Side-chain swaps in an antibody Fv against a SPOR domain-containing protein

A tryptophan on a helix is the landmark of this site on the SPOR domain-containing protein from Bacteriovoracales. Around it, helices, strands and loops present a mix of acidic, aromatic and aliphatic side chains. All structures and binding outcomes here are computed by a prediction model, and none is measured.

Target sequence: MKKIIAILMLATSFFANAQTLREQCENAYYATGYVKLHQYKIVVNWARISDHALVELENILYSDNFKVLKEKELPNYKTLYVLKESNGEDAYYYEAALAKLESLTGNKASCVYDL

Starting Fv: VH: QVQLQQSGAELVKPGASVKLSCKASGYTFTSKYMYWVKQRPGQGLEWIGEIRPSSGSTNFNEKFKSKATLTVDKSSSTAYMQLSSLTSEDSAVYYCTRGRYFDYWGQGTLVTVSA VL: DIQMTQSPASLSVSVGETVTITCRASENIIKRIAWYQQKQGKSPQLLVYARSLLMDGVPSRFSGSGSGTQYSLKINSLQSEDFGSYYCQHKGIIGVTFGGGTKLEIK

Backbone model:
Amino acid sequence: MKKIIAILMLATSFFANAQTLREQCENAYYATGYVKLHQYKIVVNWARISDHALVELENILYSDNFKVLKEKELPNYKTLYVLKESNGEDAYYYEAALAKLESLTGNKASCVYDL
Amino acid sequence: QVQLQQSGAELVKPGASVKLSCKASGYTFTSKYMYWVKQRPGQGLEWIGEIRPSSGSTNFNEKFKSKATLTVDKSSSTAYMQLSSLTSEDSAVYYCTRGRYFDYWGQGTLVTVSA
Amino acid sequence: DIQMTQSPASLSVSVGETVTITCRASENIIKRIAWYQQKQGKSPQLLVYARSLLMDGVPSRFSGSGSGTQYSLKINSLQSEDFGSYYCQHKGIIGVTFGGGTKLEIK
């Protein structure tokens, strides 16, 4: 069962090359129940972030758009964030915010799994 | 033009409560957190707390958690701070300020607690 | 909770001099620092945010720098309008900490 679920999640990730991360995670939630709805994780490497990108990144992380469920300090000036959609904006708004977050950090966000 | 207009000076007795207001204009009120800052005469700045106008969610400096109550009225774009059980230690100028980097400040409200 | 130790507490200097104000954080704050100027009887005004970014209208004689736990505001070639109090500030996820302030006075 866990192998089959992991394969389905990987296949869902493959199909998400035609979907936004938000759509991918939502589909995985309804398909498996092991993904948290409207929650995302990303690692920020602060040593790579310019002062301007810091401002834009923090405007996204600490805005109305997301509730920060977890902020975990990692070695080497990295922080793990777990974010939840919070203000009831439509899917387009959250998709744009997630894309900007990935662009500013140079890292991909991913679904939050409960495996 | 962004403006934070604060209510007028208050002269109050020890043990009383006071409710200060901060009316925002020139931006979308719910797009920025509102912060409150205390400054005693000739002293530095102290953060009291923050409120997210879209949800009413608050966080406080532990020092002020039992002293201050923060609320908003979204329909009038106004933030409020109530200070309770006033003592001479509460005599200060109180500022409202917005956003993660405090880019705009109210003019301040002087509260004088005098027997 | 992060503490910000600001120094010096006061300075007496002449117009044209260069001043450096320092803040030390109790732990790495990763450039999450701002600097404010307050003239007597006025609200604070943001000068520098995110370590080195100047607010619009702030003269280029102001600069912010630092990393890790130690940060500075530098004022080159002081002008008469630069006298007043200066505060550093850290803003984390939750919580805001100001430094104790630096009063900059005419010698």

Antibody residues are marked VH or VL, and all others belong to the target. Numbering is sequential along each chain and follows no antibody scheme. Each variant is built from the running best and compared with it, beginning with the starting Fv.

1. VL p.Leu53Lys, in CDR-L2, lowers predicted affinity. The leucine rests against target Asp51 and His52, while the lysine variant has no reliable pose. Despite the nearby acid, this spot seems to suit nonpolar packing more than a flexible, charged side chain.

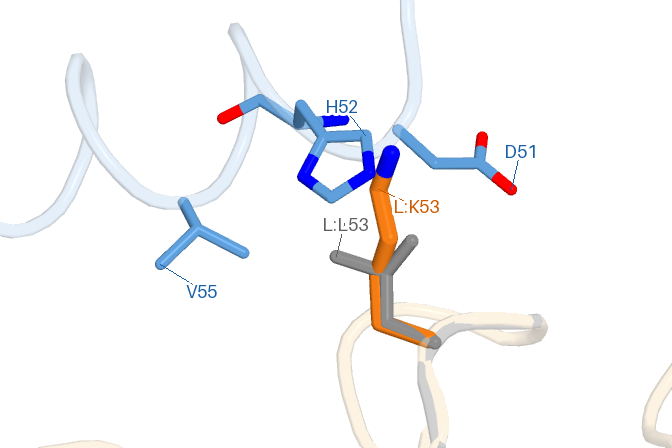
VL p.Leu53Lys, laid onto the earlier design's pose near target Asp51, His52 and Val55, with the old side chain gray, the new one orange and target residues blue. Throughout, dashed lines are the polar contacts of just the one model drawn; the discussion ignores those that don't recur across predictions.

2. VL p.Tyr49Phe, in the framework, leaves predicted affinity about level. Either ring lies against target Val55, which suggests that the hydroxyl adds little. The running best keeps its tyrosine.

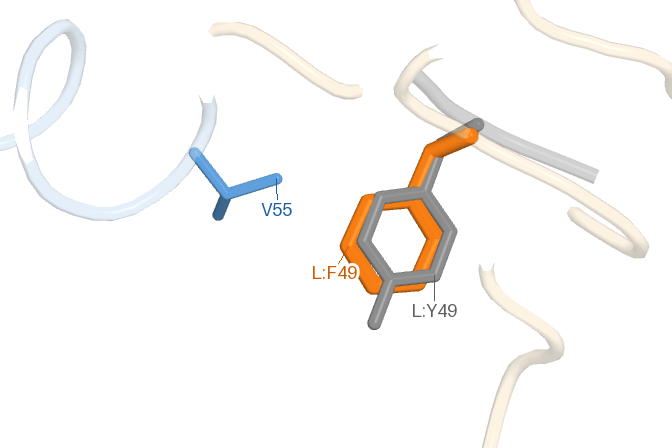
VL p.Tyr49Phe with target Val55.

3. With VH p.Arg52Ala, in CDR-H2, the Fv is expected to be a weaker binder. The arginine forms a salt bridge with target Asp64 and hydrogen bonds to Ser86 and the backbone of Ser63 and Asp64. A methyl group can supply none of this, and the variant cannot be placed with confidence.

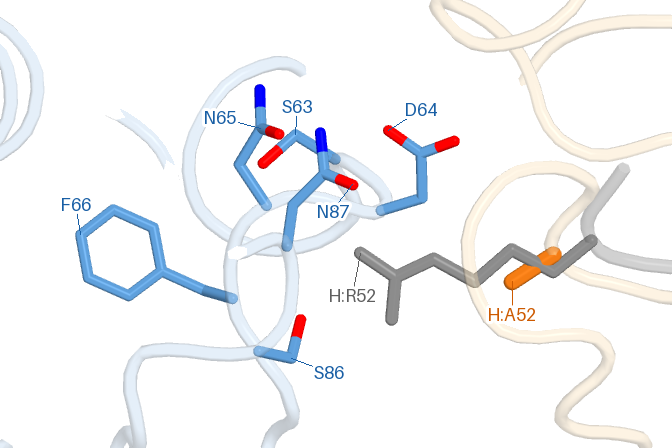
VH p.Arg52Ala with target Ser63, Asp64, Asn65, Phe66, Ser86 and Asn87.

4. Predicted affinity falls with VH p.Tyr101Val, in CDR-H3. The tyrosine leans on target Val55 and hydrogen bonds to Glu58. No dependable pose emerges with valine, which is probably too short and lacks a polar tip for the acid.

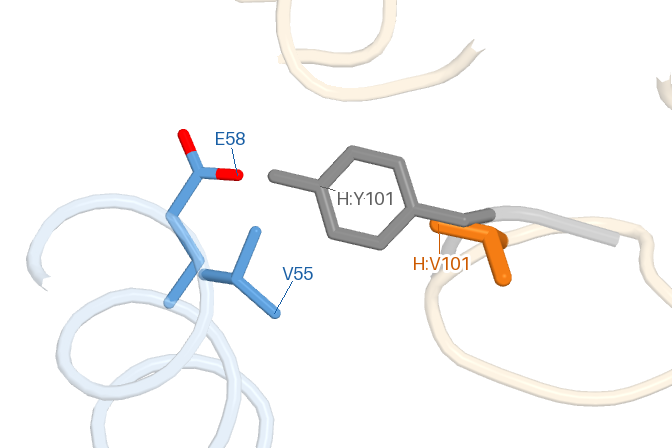
VH p.Tyr101Val with target Val55 and Glu58.

5. VL p.Ile30His, in CDR-L1, raises predicted affinity. Isoleucine packs only against target Trp46, whereas histidine also meets Glu73 and Tyr77 and hydrogen bonds to Glu73. A flat, polar ring plausibly suits this mix of aromatic and acidic neighbours. Elsewhere, VL Arg32 and VL Ala50 gain packing against target Leu54, and VL Ile93 against Val68. This variant becomes the running best.

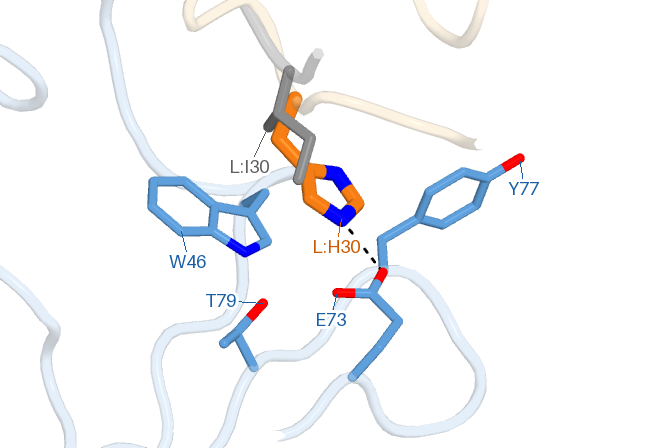
VL p.Ile30His with target Trp46, Glu73, Tyr77 and Thr79.

6. VL p.Arg32Gln, in CDR-L1, is expected to be a much weaker binder. In the running best, the arginine lies along target Trp46, Leu54 and Glu58, pairs with Glu71 and hydrogen bonds to Tyr81. The glutamine variant finds no convincing pose, likely because it gives up both reach and charge.

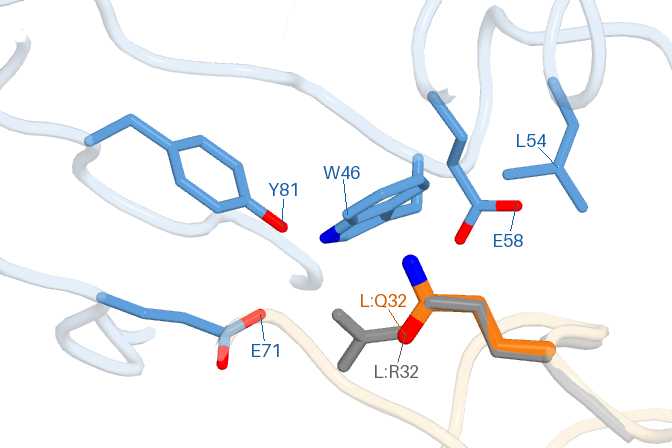
VL p.Arg32Gln, laid onto the earlier design's pose, with target Trp46, Leu54, Glu58, Glu71 and Tyr81.

7. Predicted affinity is lower with VL p.Arg51Leu, in CDR-L2. The arginine's salt bridge with target Asp51 gives way to a glancing contact. VL Lys31 also loses its salt bridge to that acid and its hydrogen bond to the target Ile49 backbone, so the cost appears to spread into the neighbouring loop.

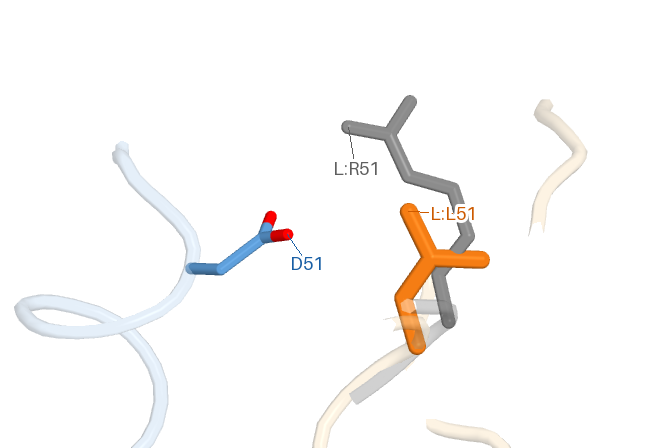
VL p.Arg51Leu with target Asp51.

8. With VL p.His30Ser, predicted affinity falls. Serine touches target Trp46 and hydrogen bonds to it, but the histidine's contacts with Glu73 and Tyr77 disappear, as does the packing of VL Arg32 against Leu54. A small polar group seems unable to span this patch.

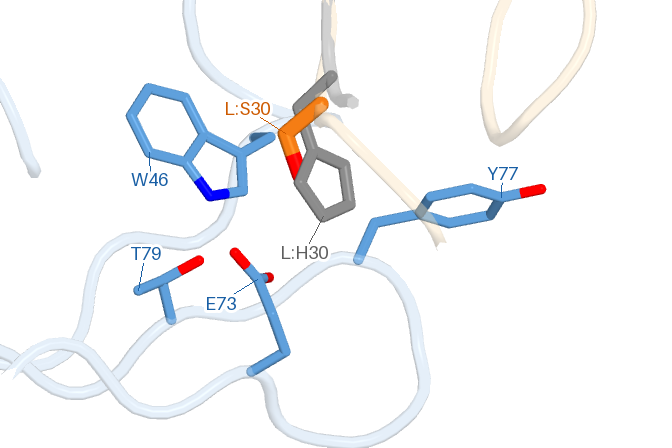
VL p.His30Ser with target Trp46, Glu73, Tyr77 and Thr79.

9. VL p.Leu53Val makes little difference to predicted affinity. Valine keeps the contact with target Asp51 but drops His52. Meanwhile, VL Arg51 gains packing against Asp51, and VH Arg52 loses its hydrogen bond to the Ser63 backbone. Taken with the lysine result, this suggests that nonpolar character matters more here than exact size. Leucine stays.

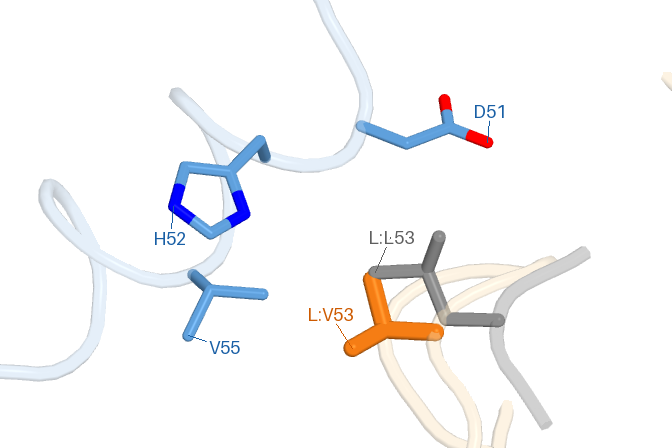
VL p.Leu53Val with target Asp51, His52 and Val55.

10. VL p.Lys31Tyr, in CDR-L1, sends predicted affinity down sharply. The lysine bridges to target Asp51 and donates a hydrogen bond to the Ile49 backbone. With tyrosine the pose is uncertain, and a rigid, neutral ring is presumably a poor substitute for a flexible cation among these oxygens.

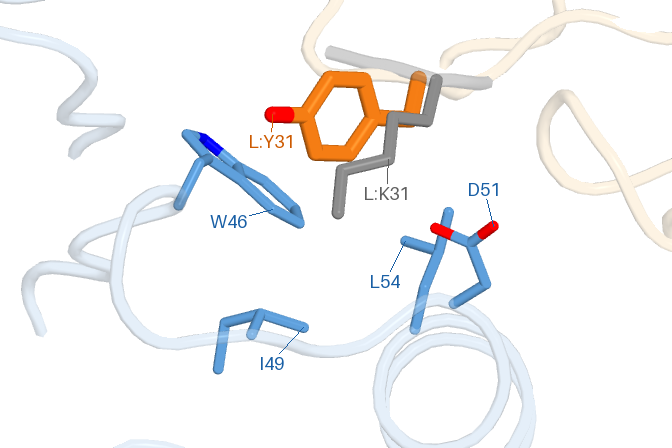
VL p.Lys31Tyr with target Trp46, Ile49, Asp51 and Leu54.

11. Predicted affinity is far lower with VL p.Ser52Glu, in CDR-L2. The serine hydrogen bonds to target Asp51, and the variant yields no trustworthy pose. Glutamate brings extra bulk and a like charge next to that acid, and either could be responsible.

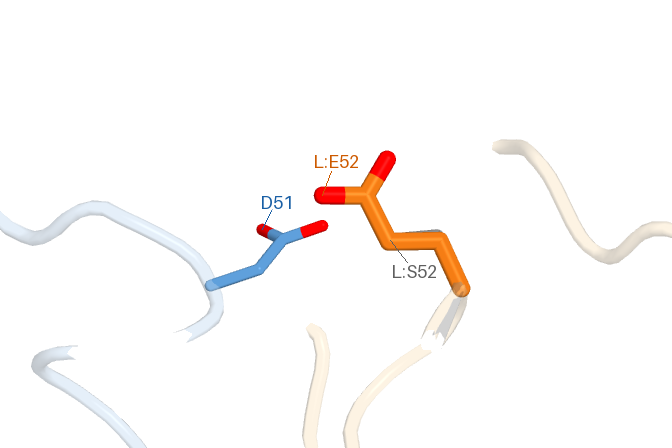
VL p.Ser52Glu, laid onto the earlier design's pose, with target Asp51.

12. VL p.Ser52His is expected to be a far weaker binder. It too lacks a reliable pose, although histidine could in principle replace the serine's hydrogen bond to target Asp51. Charge repulsion cannot explain both swaps, so limited room is the likelier common cause.

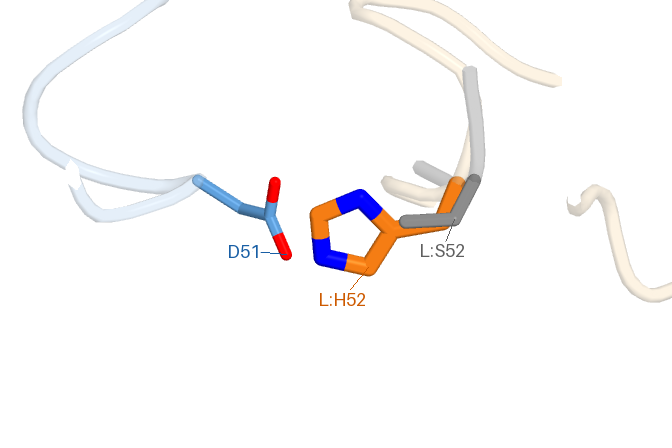
VL p.Ser52His with target Asp51.

13. With VL p.Arg51Pro, predicted affinity falls steeply. The arginine's charge pairing with target Asp51 is no longer possible, and the Fv has no well-defined placement. Leucine removes the same charge at a smaller cost, so proline may also distort the CDR-L2 backbone.

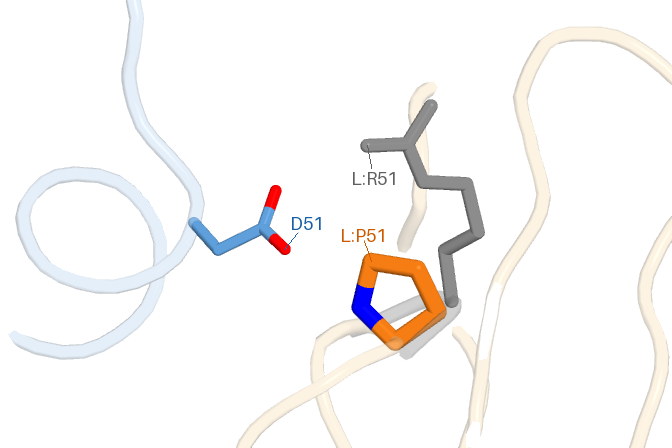
VL p.Arg51Pro with target Asp51.

14. Predicted affinity rises with VL p.Lys31Arg. Arginine preserves the salt bridge to target Asp51 and the hydrogen bond to the Ile49 backbone. It adds a hydrogen bond to the Trp46 backbone and packs against Leu54, a contact that VL Ala50 loses. The broad guanidinium group seems to engage more oxygens than lysine can, while keeping the charge that tyrosine lacks. This variant is the new running best.

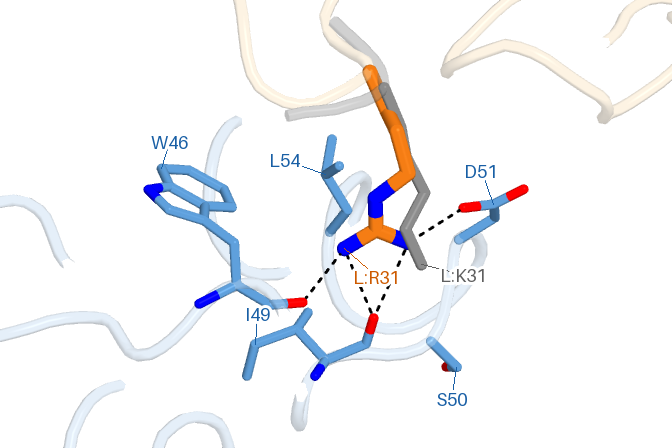
VL p.Lys31Arg with target Trp46, Ile49, Ser50, Asp51 and Leu54.

15. VL p.His30Ser, now alongside VL Arg31, again lowers predicted affinity. Serine only packs against target Trp46, leaving the histidine's contacts with Glu73 and Tyr77 unfilled. VL Arg32 picks up a salt bridge with Glu73, which apparently does not make up for the missing ring.

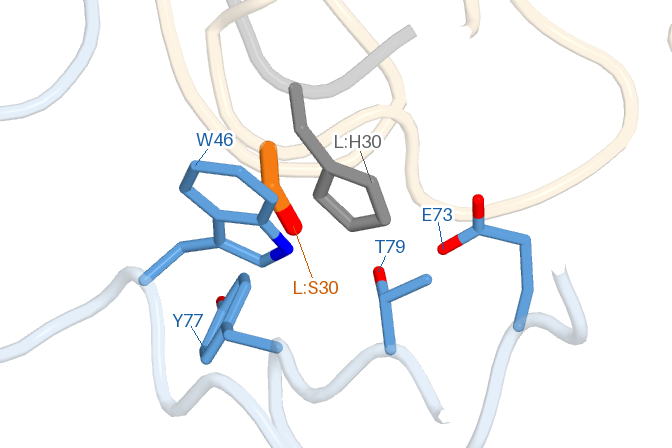
VL p.His30Ser with target Trp46, Glu73, Tyr77 and Thr79.

16. VL p.Lys91Gln, in CDR-L3, is expected to be a stronger binder. The lysine merely grazes target Tyr62, the glutamine has no lasting contact with the target, and VH Tyr101 loses its packing against Val55. These contacts do not explain the gain. The variant becomes the running best.

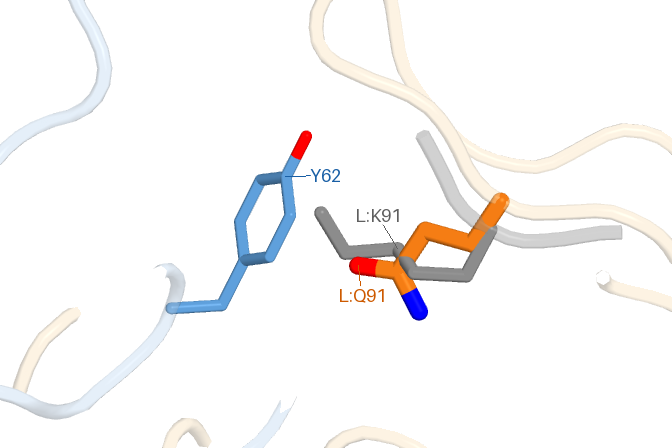
VL p.Lys91Gln with target Tyr62.

The best design overall carries VL p.Ile30His, VL p.Lys31Arg and VL p.Lys91Gln. Its predicted affinity is far higher than that of the starting Fv, though its modelled interface is only moderately certain.

Final Fv: VH: QVQLQQSGAELVKPGASVKLSCKASGYTFTSKYMYWVKQRPGQGLEWIGEIRPSSGSTNFNEKFKSKATLTVDKSSSTAYMQLSSLTSEDSAVYYCTRGRYFDYWGQGTLVTVSA VL: DIQMTQSPASLSVSVGETVTITCRASENIHRRIAWYQQKQGKSPQLLVYARSLLMDGVPSRFSGSGSGTQYSLKINSLQSEDFGSYYCQHQGIIGVTFGGGTKLEIK

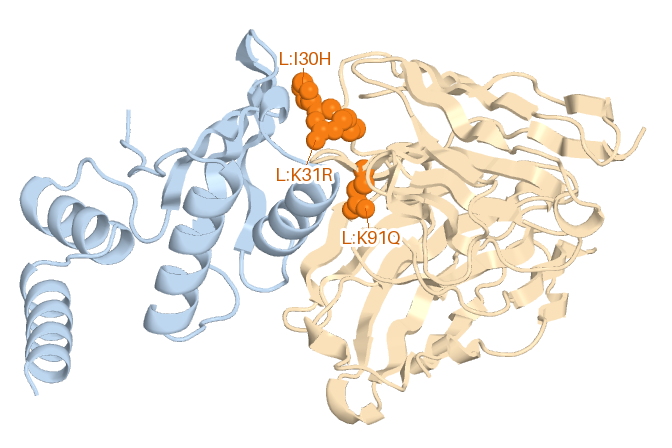
The whole final complex, with the target pale blue, the Fv pale orange and the side chains that differ from the start as orange spheres.

The predictions favor a binder that meets this target's acids with well-placed cations and hydrogen bond donors. Around target Asp51, that means arginine at VL 31 and VL 51, with a small serine at VL 52. Beside target Trp46, they favor histidine at VL 30, reaching Glu73 and Tyr77, and arginine at VL 32, reaching Glu71 and Tyr81. VH Arg52 holds the loop around target Asp64, and VH Tyr101 bonds to Glu58. VH Arg100 at Glu58 and VL Ile93 along Val68 to Glu71 also make contact, but neither is tested by a swap.

At VL 49 either tyrosine or phenylalanine serves, and at VL 53 either leucine or valine. Glutamine is preferred to lysine at VL 91, for unclear reasons. The predictions argue against removing the charge at VL 31, VL 32, VL 51 or VH 52, enlarging VL 52, placing proline at VL 51, or shrinking the rings at VL 30 and VH 101. Positive charge is not favored everywhere, since lysine at VL 53 lowers predicted affinity even beside target Asp51.